The target is a bacterial HNH nuclease domain-containing protein.

Target sequence: MAHQVNRTLLNEPFDQLIVLYVWSKATIIPKHDQNEIRKDRCGAWIKFADYGNVNSEYGWEIDHEKPVAKGGTDDLKNLQPLHWRNNRGKGDNWPDWTCSYKSSK

Starting nanobody, numbered sequentially along the chain: QVQLVESGGGLVQAGGSLRLSCTASGRTSSIILMAWFRQAPGKEREFLATVDLDDGIAYYMDSVKGRFTISRDKGKNTVYLQMDSLKPEDTAVYYCTASLTGSRGKRYWGQGTQVTVSS

In silico complex, binder last:
């Protein structure tokens, strides 16, 4: 069974505490509420409330830095927050991949 | 499967400190995060802090950052919440919870421990 984006190794939704923990890895934006809005490593703005929402300009997902397809696991060190467009651009590319989206707002 | 037991609550004057403990038992090998929430009367349960049991890295809500410290003793499957500079608005029942790999999102809660901060 192929691994789905924004899913655990077993293709299950990530639990709420994991979502909160991974959110904390995102870059804080000065003068903004860090519990509401942050940036992924590519500079794309993400909103906590838009987790998993690919219809949002600020939607984001939990990404396995080393992809599951390449033997990556659910270890917390292997999980990062990415804007959904950057997650799509990354795909199963690892360790070499490039950012594809950065917010202008 | 997993049982969580909180302790250390009580009555304390404003400005004081308390240390809460939460110990997990049962099938604990799959626990990866432990966390503290609280619920004041008439309010929804509020997330406070979480800690990675493996490396001790923690995340805090802004409302408690700087006053509360979450820590863990990996060998005992125990998490602590050190609460300093307590205020009357910290009065609540404090709950411990855990995240497990492979739980299909099932949430395990302790029974809670009451913290009352008097002015």
């Amino acid at each position: 069974m192929a691994h789905q984006v924004n899913r655990t190794l077993l293709n299950e939704p990530f639990d709420q505490l994991i979502v909160l923990y991974v959110w904390s890895k995102a870059t804080i934006i000065p003068k903004h509420d860090q519990n509401e809005i942050r940036k992924d490593r590519c500079g794309a703005w993400i909103k906590f409330a838009d987790y998993g929402n690919v219809n949002s300009e600020y939607g984001w997902e939990i990404d396995h830095e080393k992809p599951v397809a390449k033997g990556g696991t659910d270890d917390l060190k292997n999980l990062q927050p990415l804007h959904w467009r950057n997650n799509r651009g990354k795909g199963d590319n690892w360790p070499d991949w490039t950012c594809s989206y950065k917010s202008s707002k | 499967q997993v049982q969580l037991v909180e302790s250390g609550g009580g009555l304390v004057q404003a400005g004081g400190s308390l240390r809460l403990s939460c110990t997990a038992s049962g099938r604990t090998s799959s626990i990866i995060l432990m966390a503290w929430f609280r619920q004041a009367p008439g309010k929804e349960r509020e997330f406070l802090a979480t800690v990675d049991l493996d490396d001790g890295i923690a995340y805090y809500m802004d409302s408690v950052k700087g006053r509360f410290t979450i820590s863990r003793d990996k060998g005992k499957n125990t998490v602590y919440l050190q609460m300093d500079s307590l205020k009357p608005e910290d009065t609540a029942v404090y709950y411990c919870t855990a995240s497990l790999t492979g739980s299909r999102g099932k949430r395990y809660w302790g029974q809670g421990t009451q913290v009352t901060v008097s002015s």

All structures and binding effects described here are computed predictions rather than measurements.

What does T97V do in the binder's CDR3, where Thr97 only grazes target Leu17?

Result: The design ranks worse, and the starting nanobody remains the reference. The variant cannot be placed reliably on the target, so contacts offer no explanation. Valine resembles threonine in shape, which suggests that the lost hydroxyl may matter.

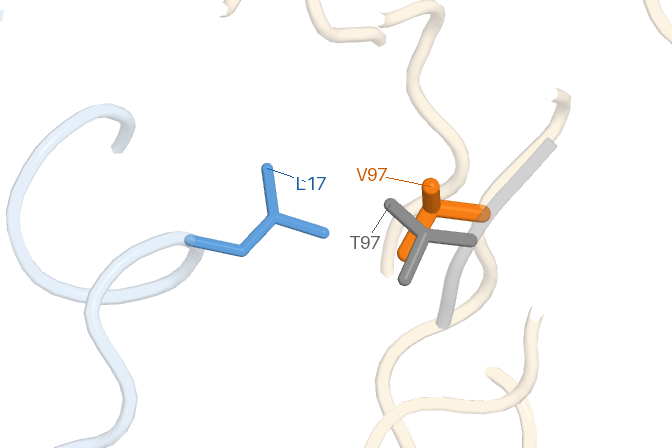
T97V beside target Leu17, with the old side chain gray, the new one orange and the target residue blue. Here and below, any dashes link polar atoms that lie close in one sampled model; the text counts only contacts that most of the models share.

What happens with L33S and I57F together? Leu33 in CDR1 nestles among target Leu17, Ile18, Tyr21 and Leu76, while Ile57 in CDR2 rests on target Tyr21.

Result: The pair is predicted to be severely damaging and is dropped. No dependable binding arrangement emerges. A small, polar serine probably covers the hydrophobic patch poorly, though the bulkier phenylalanine may share the blame.

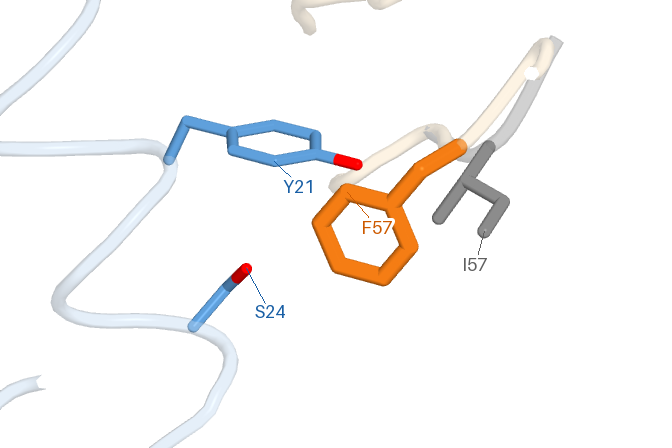
I57F near target Tyr21 and Ser24, with the variant laid onto the earlier design's pose.

How does S99A fare? Ser99 in CDR3 hydrogen-bonds to target Asp15 and lies against target Leu17.

Result: The modelled interface improves, and this variant becomes the reference. Ala99 gives up the hydrogen bond but stays against Leu17. A hydroxyl must shed water to enter an interface, so a plain methyl group may suit this spot beside a leucine better.

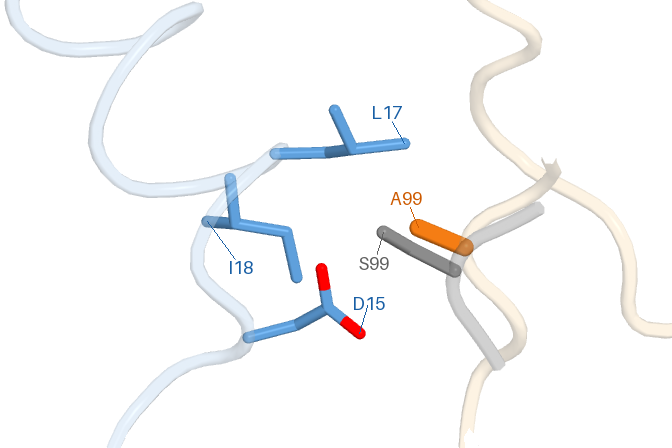
S99A with target Asp15, Leu17 and Ile18.

What follows from I57K, which replaces the CDR2 isoleucine resting on target Tyr21?

Result: The variant is predicted to bind more tightly, and Lys57 joins Ala99 in the reference. The lysine also leans on Tyr21, so the contacts alone do not explain the gain. Its carbon chain may cover the ring while its charged tip stays in water.

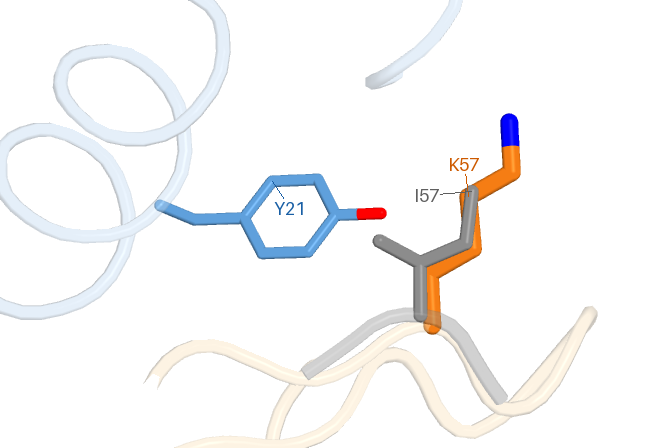
I57K next to target Tyr21.

What is the effect of D52E? Asp52 in CDR2 both touches target Tyr21 and hydrogen-bonds to it.

Result: The modelled interface deteriorates, so the reference keeps Asp52. Glu52 retains both interactions and also reaches target Leu76, but a backbone hydrogen bond between binder Asp62 and target Asn35 disappears. The longer side chain may shift how the nanobody sits.

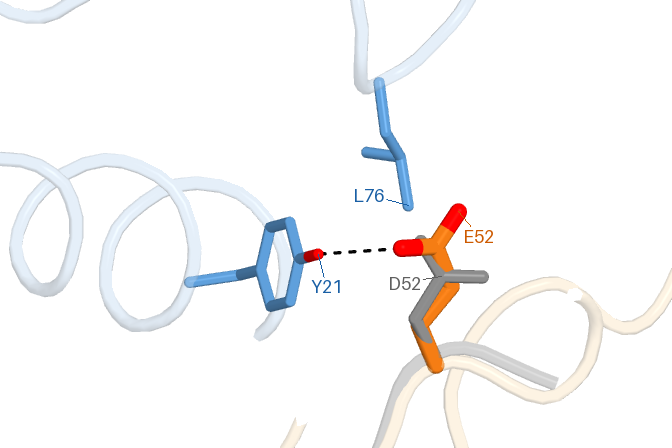
D52E with target Tyr21 and Leu76.

What about S103L, at a CDR3 serine that just brushes target Glu12?

Result: The substitution is predicted to be tolerated, without a gain, and the reference stands. Leu103 only skims target Glu12 and Asp15. These acidic neighbours probably offer a leucine little hydrophobic surface to bury.

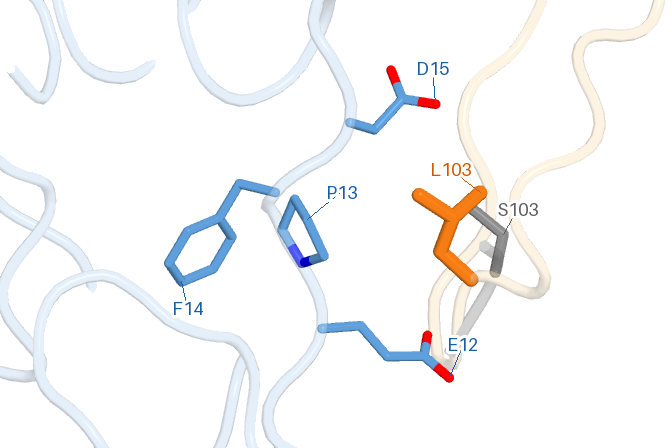
S103L with target Glu12, Pro13, Phe14 and Asp15.

How do L33M and Y59L behave together? Binder Leu33 contacts target Leu17, Ile18, Tyr21 and Leu76. Tyr59 in CDR2 lies across target Leu20, Trp23 and Ser24 and hydrogen-bonds to target Asn35.

Result: This variant is expected to be a much weaker binder and is set aside. Met33 keeps the same partners, whereas Leu59 meets only target Tyr21 and Ser24. Binder Met61 and Asp62 also lose interactions with Asn35. Removing the tyrosine's ring and hydroxyl is a plausible cause, but the trial does not separate the substitutions.

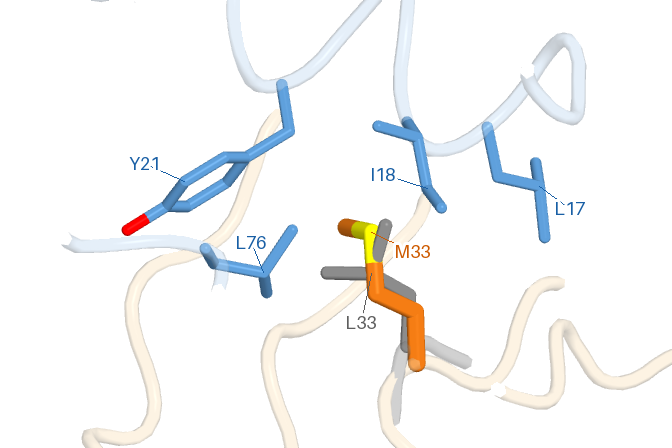
L33M among target Leu17, Ile18, Tyr21 and Leu76.

What comes of combining I32F and L33I in CDR1? Ile32 touches target Ile18 and Leu76, and its neighbour Leu33 touches both of these plus target Leu17 and Tyr21.

Result: The design ranks far worse, leaving the reference unchanged. Phe32 keeps its partners, but Ile33 no longer reaches Ile18. Binder Tyr59 loses target Leu20, while binder Asp52 picks up Leu76. Branching nearer the backbone at 33, a larger ring at 32, or both may disturb the fit against the target helix.

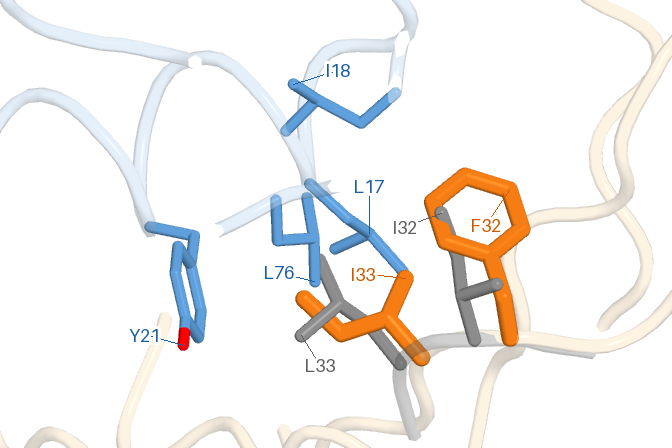
L33I and I32F with target Leu17, Ile18, Tyr21 and Leu76.

What does S103T change, given that binder Ser103 has only a glancing contact with target Glu12?

Result: The ranking is about the same, and the substitution is not kept. Thr103 makes the same faint contact, and binder Thr50 now meets target Tyr21. The added methyl group apparently finds little to do.

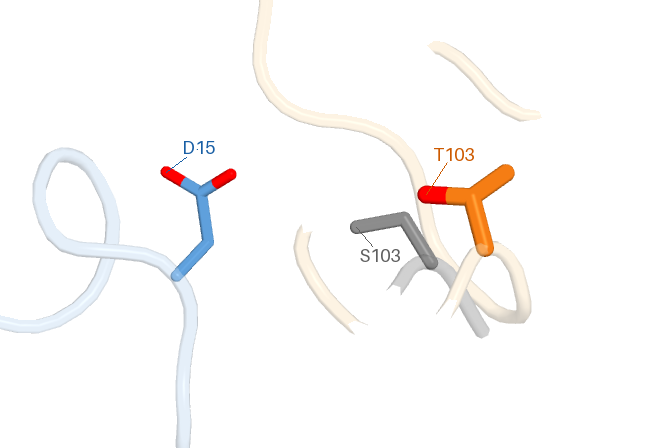
S103T near target Asp15.

How does CDR3 respond to G102R with R107K? Gly102 lightly touches target Leu10, while Arg107 forms a salt bridge with target Asp15 and leans on target Leu17.

Result: The pair is predicted to be tolerated but brings no advantage, so the reference stays. Arg102 finds no lasting partner, and Lys107 lies against Asp15 and preserves the salt bridge. Binder Asp52 gains target Leu76, while binder Lys57 and Tyr59 lose packing along the target helix. Either positive side chain seems able to serve Asp15.

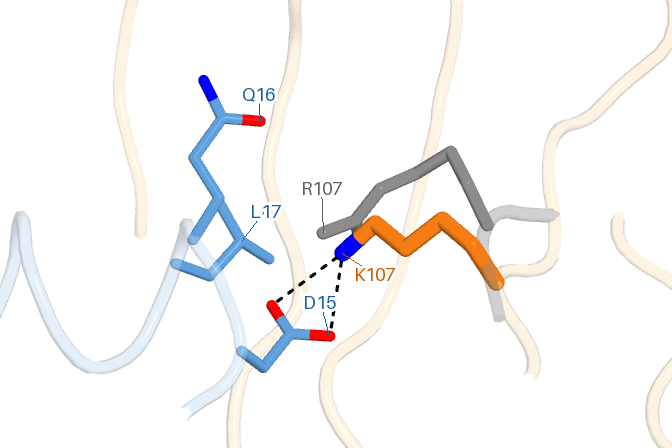
R107K with target Asp15, Gln16 and Leu17.

What happens when D52E is paired with D55E in CDR2? Asp52 touches and hydrogen-bonds to target Tyr21, and in the current reference Asp55 makes a salt bridge with target Lys77.

Result: The combination is predicted to be advantageous, and both glutamates enter the reference. Glu52 rests on Tyr21 without the hydrogen bond, and Glu55 has no consistent target contact in this model, so the contacts do not account for the gain. Since D52E alone ranks worse on the same background, the benefit appears to require D55E, whether by itself or through the pairing.

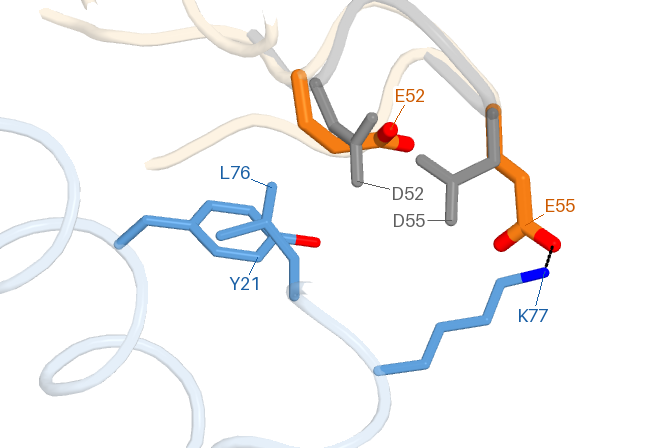
D52E and D55E with target Tyr21, Leu76 and Lys77.

What do A35V and A98L do around target Leu17? Ala35 in CDR1 sits against it, and Ala98 in CDR3 scarcely reaches it.

Result: The modelled interface deteriorates sharply, and both alanines stay. Val35 still meets Leu17 and Leu98 still only grazes it, but binder Lys57 loses target Tyr21 and binder Tyr59 loses target Trp23. Extra bulk at either position may crowd the site or distort the nanobody.

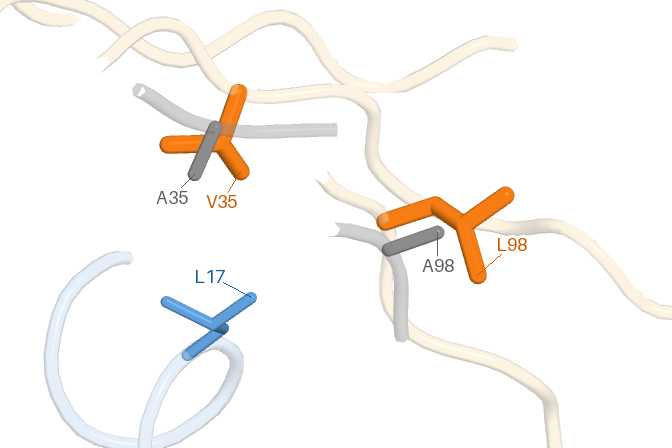
A35V and A98L around target Leu17.

What is the outcome of A58T in CDR2 with L100T in CDR3, where neither original residue keeps contact with the target?

Result: The variant is expected to be a stronger binder and becomes the reference. Neither threonine engages the target, but other contacts shift. Binder Ser103 and Arg104 now meet target Leu10, and binder Arg107 settles against target Asp15. Meanwhile binder Phe37 and Thr97 draw away from target Leu17, and binder Ala99 from Asp15. The effect is probably indirect, perhaps through loop shape, and neither substitution can be credited alone.

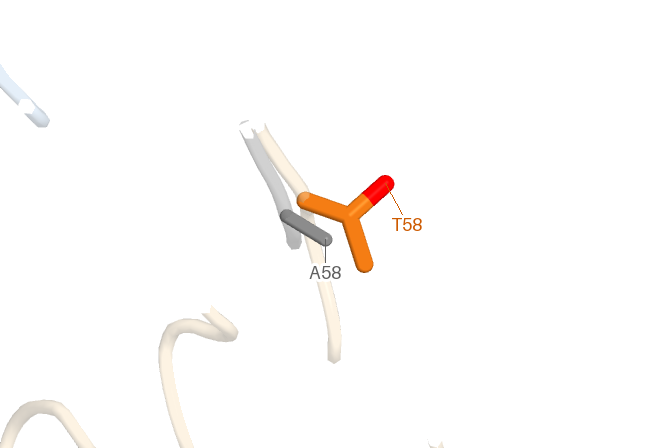
A58T, with no target residue close enough to be drawn.

How do S103Y and R104S fare? Binder Ser103 now touches target Leu9 and Leu10 and hydrogen-bonds to target Asp74, while binder Arg104 lies against Leu10.

Result: The modelled interface holds about level, and the reference is retained. Tyr103 touches only Leu10, and Ser104 has no persistent partner. The lost contacts may contribute little, or the aromatic ring may make up for them.

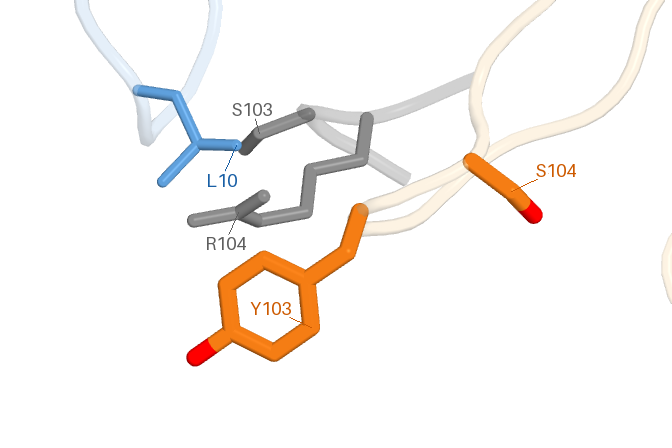
S103Y and R104S near target Leu10, with the old binder laid onto the new pose.

What about E55Y? In the present reference, Glu55 of CDR2 forms a salt bridge with target Lys77.

Result: Predicted binding is essentially unchanged, and Glu55 stays. Tyr55 makes no stable contact with the target, and binder Asp54 also loses its salt bridge to Lys77. These charge pairs may be worth little, as is common where water competes for them.

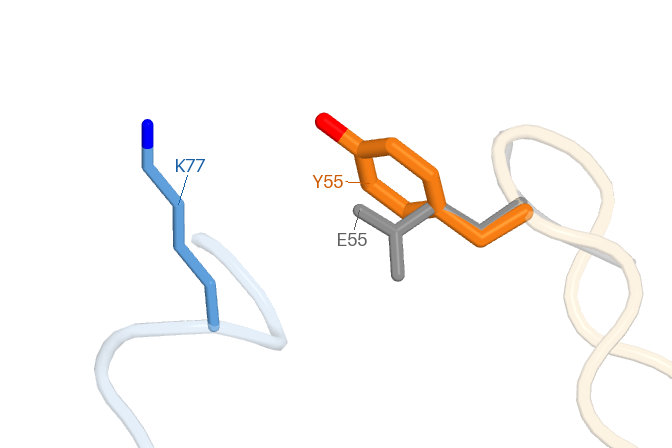
E55Y beside target Lys77.

What follows from I32S with E52V? Binder Ile32 rests on target Leu76, and binder Glu52 on target Tyr21.

Result: The variant is predicted to bind far more weakly and is discarded. Ser32 still touches Leu76, and Val52 meets both Tyr21 and Leu76. Elsewhere, binder Asp54 loses its salt bridge to target Lys77, binder Tyr59 leaves target Leu20, and binder Tyr60 loses a backbone hydrogen bond with target Asn35. Less hydrophobic cover at 32, the missing acid at 52, or both could unsettle the wider interface.

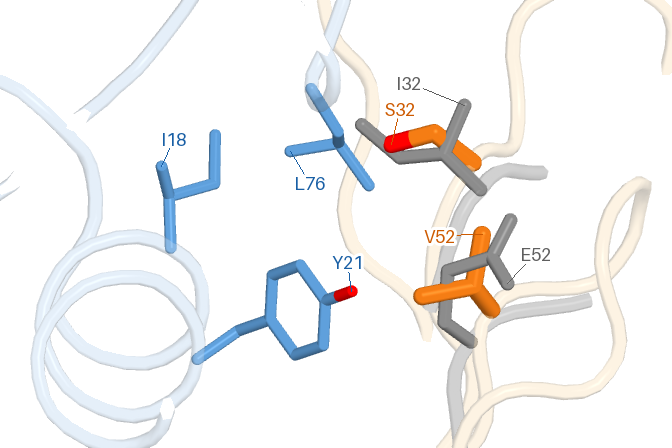
E52V and I32S with target Ile18, Tyr21 and Leu76.

How does I32K combine with T97A? Binder Ile32 contacts target Leu76, and binder Thr97 only brushes target Leu17.

Result: The design ranks far worse, and neither substitution is kept. Lys32 remains against Leu76, while Ala97 has no regular target contact. Binder Asp54, Tyr59 and Arg104 lose target Lys77, Leu20 and Leu10, respectively. A charge beside a leucine may be unfavorable, but T97V alone also ranks worse, so removing the threonine could contribute.

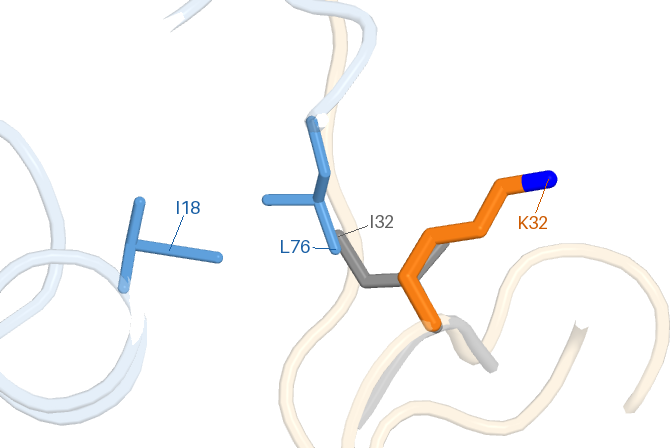
I32K near target Ile18 and Leu76.

Which design ranks best overall?

It is the reference carrying D52E, D55E, I57K, A58T, S99A and L100T. It ranks far better than the starting nanobody, and its interface is predicted with confidence.

Final sequence: QVQLVESGGGLVQAGGSLRLSCTASGRTSSIILMAWFRQAPGKEREFLATVELDEGKTYYMDSVKGRFTISRDKGKNTVYLQMDSLKPEDTAVYYCTAATTGSRGKRYWGQGTQVTVSS

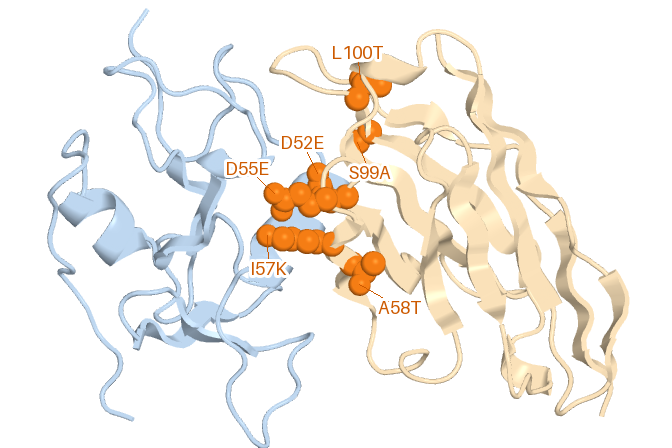
The whole final complex, with the target pale blue, the binder pale orange and the side chains that differ from the start as orange spheres.

What does this target want from a binder?

The predictions favor a close hydrophobic fit over target Leu17, Ile18, Leu20, Tyr21 and Leu76. Binder Leu33 lies at the centre, with Ile32 on Leu76, Phe47 on Leu20, and the small Ala35 and Ala99 against Leu17. Binder Tyr59 adds a ring across target Leu20, Trp23 and Ser24 and hydrogen bonds to target Trp23 and Asn35, while framework residues 60 to 62 hold the target loop at Gln34 and Asn35.

Around this core, the models favor lysine over isoleucine at binder position 57, glutamates at 52 and 55 introduced together, and the paired threonines at 58 and 100. Arginine or lysine at 107 can pair with target Asp15. Binder positions 102 to 104 accept varied side chains without predicted gain, and the salt bridges to target Lys77 appear dispensable.

The predictions argue against replacing binder Thr97 or making D52E alone. They also disfavor changing Ile32, Leu33 or Tyr59 and enlarging Ala35 and Ala98, although these warnings rest on paired substitutions whose separate effects are unknown.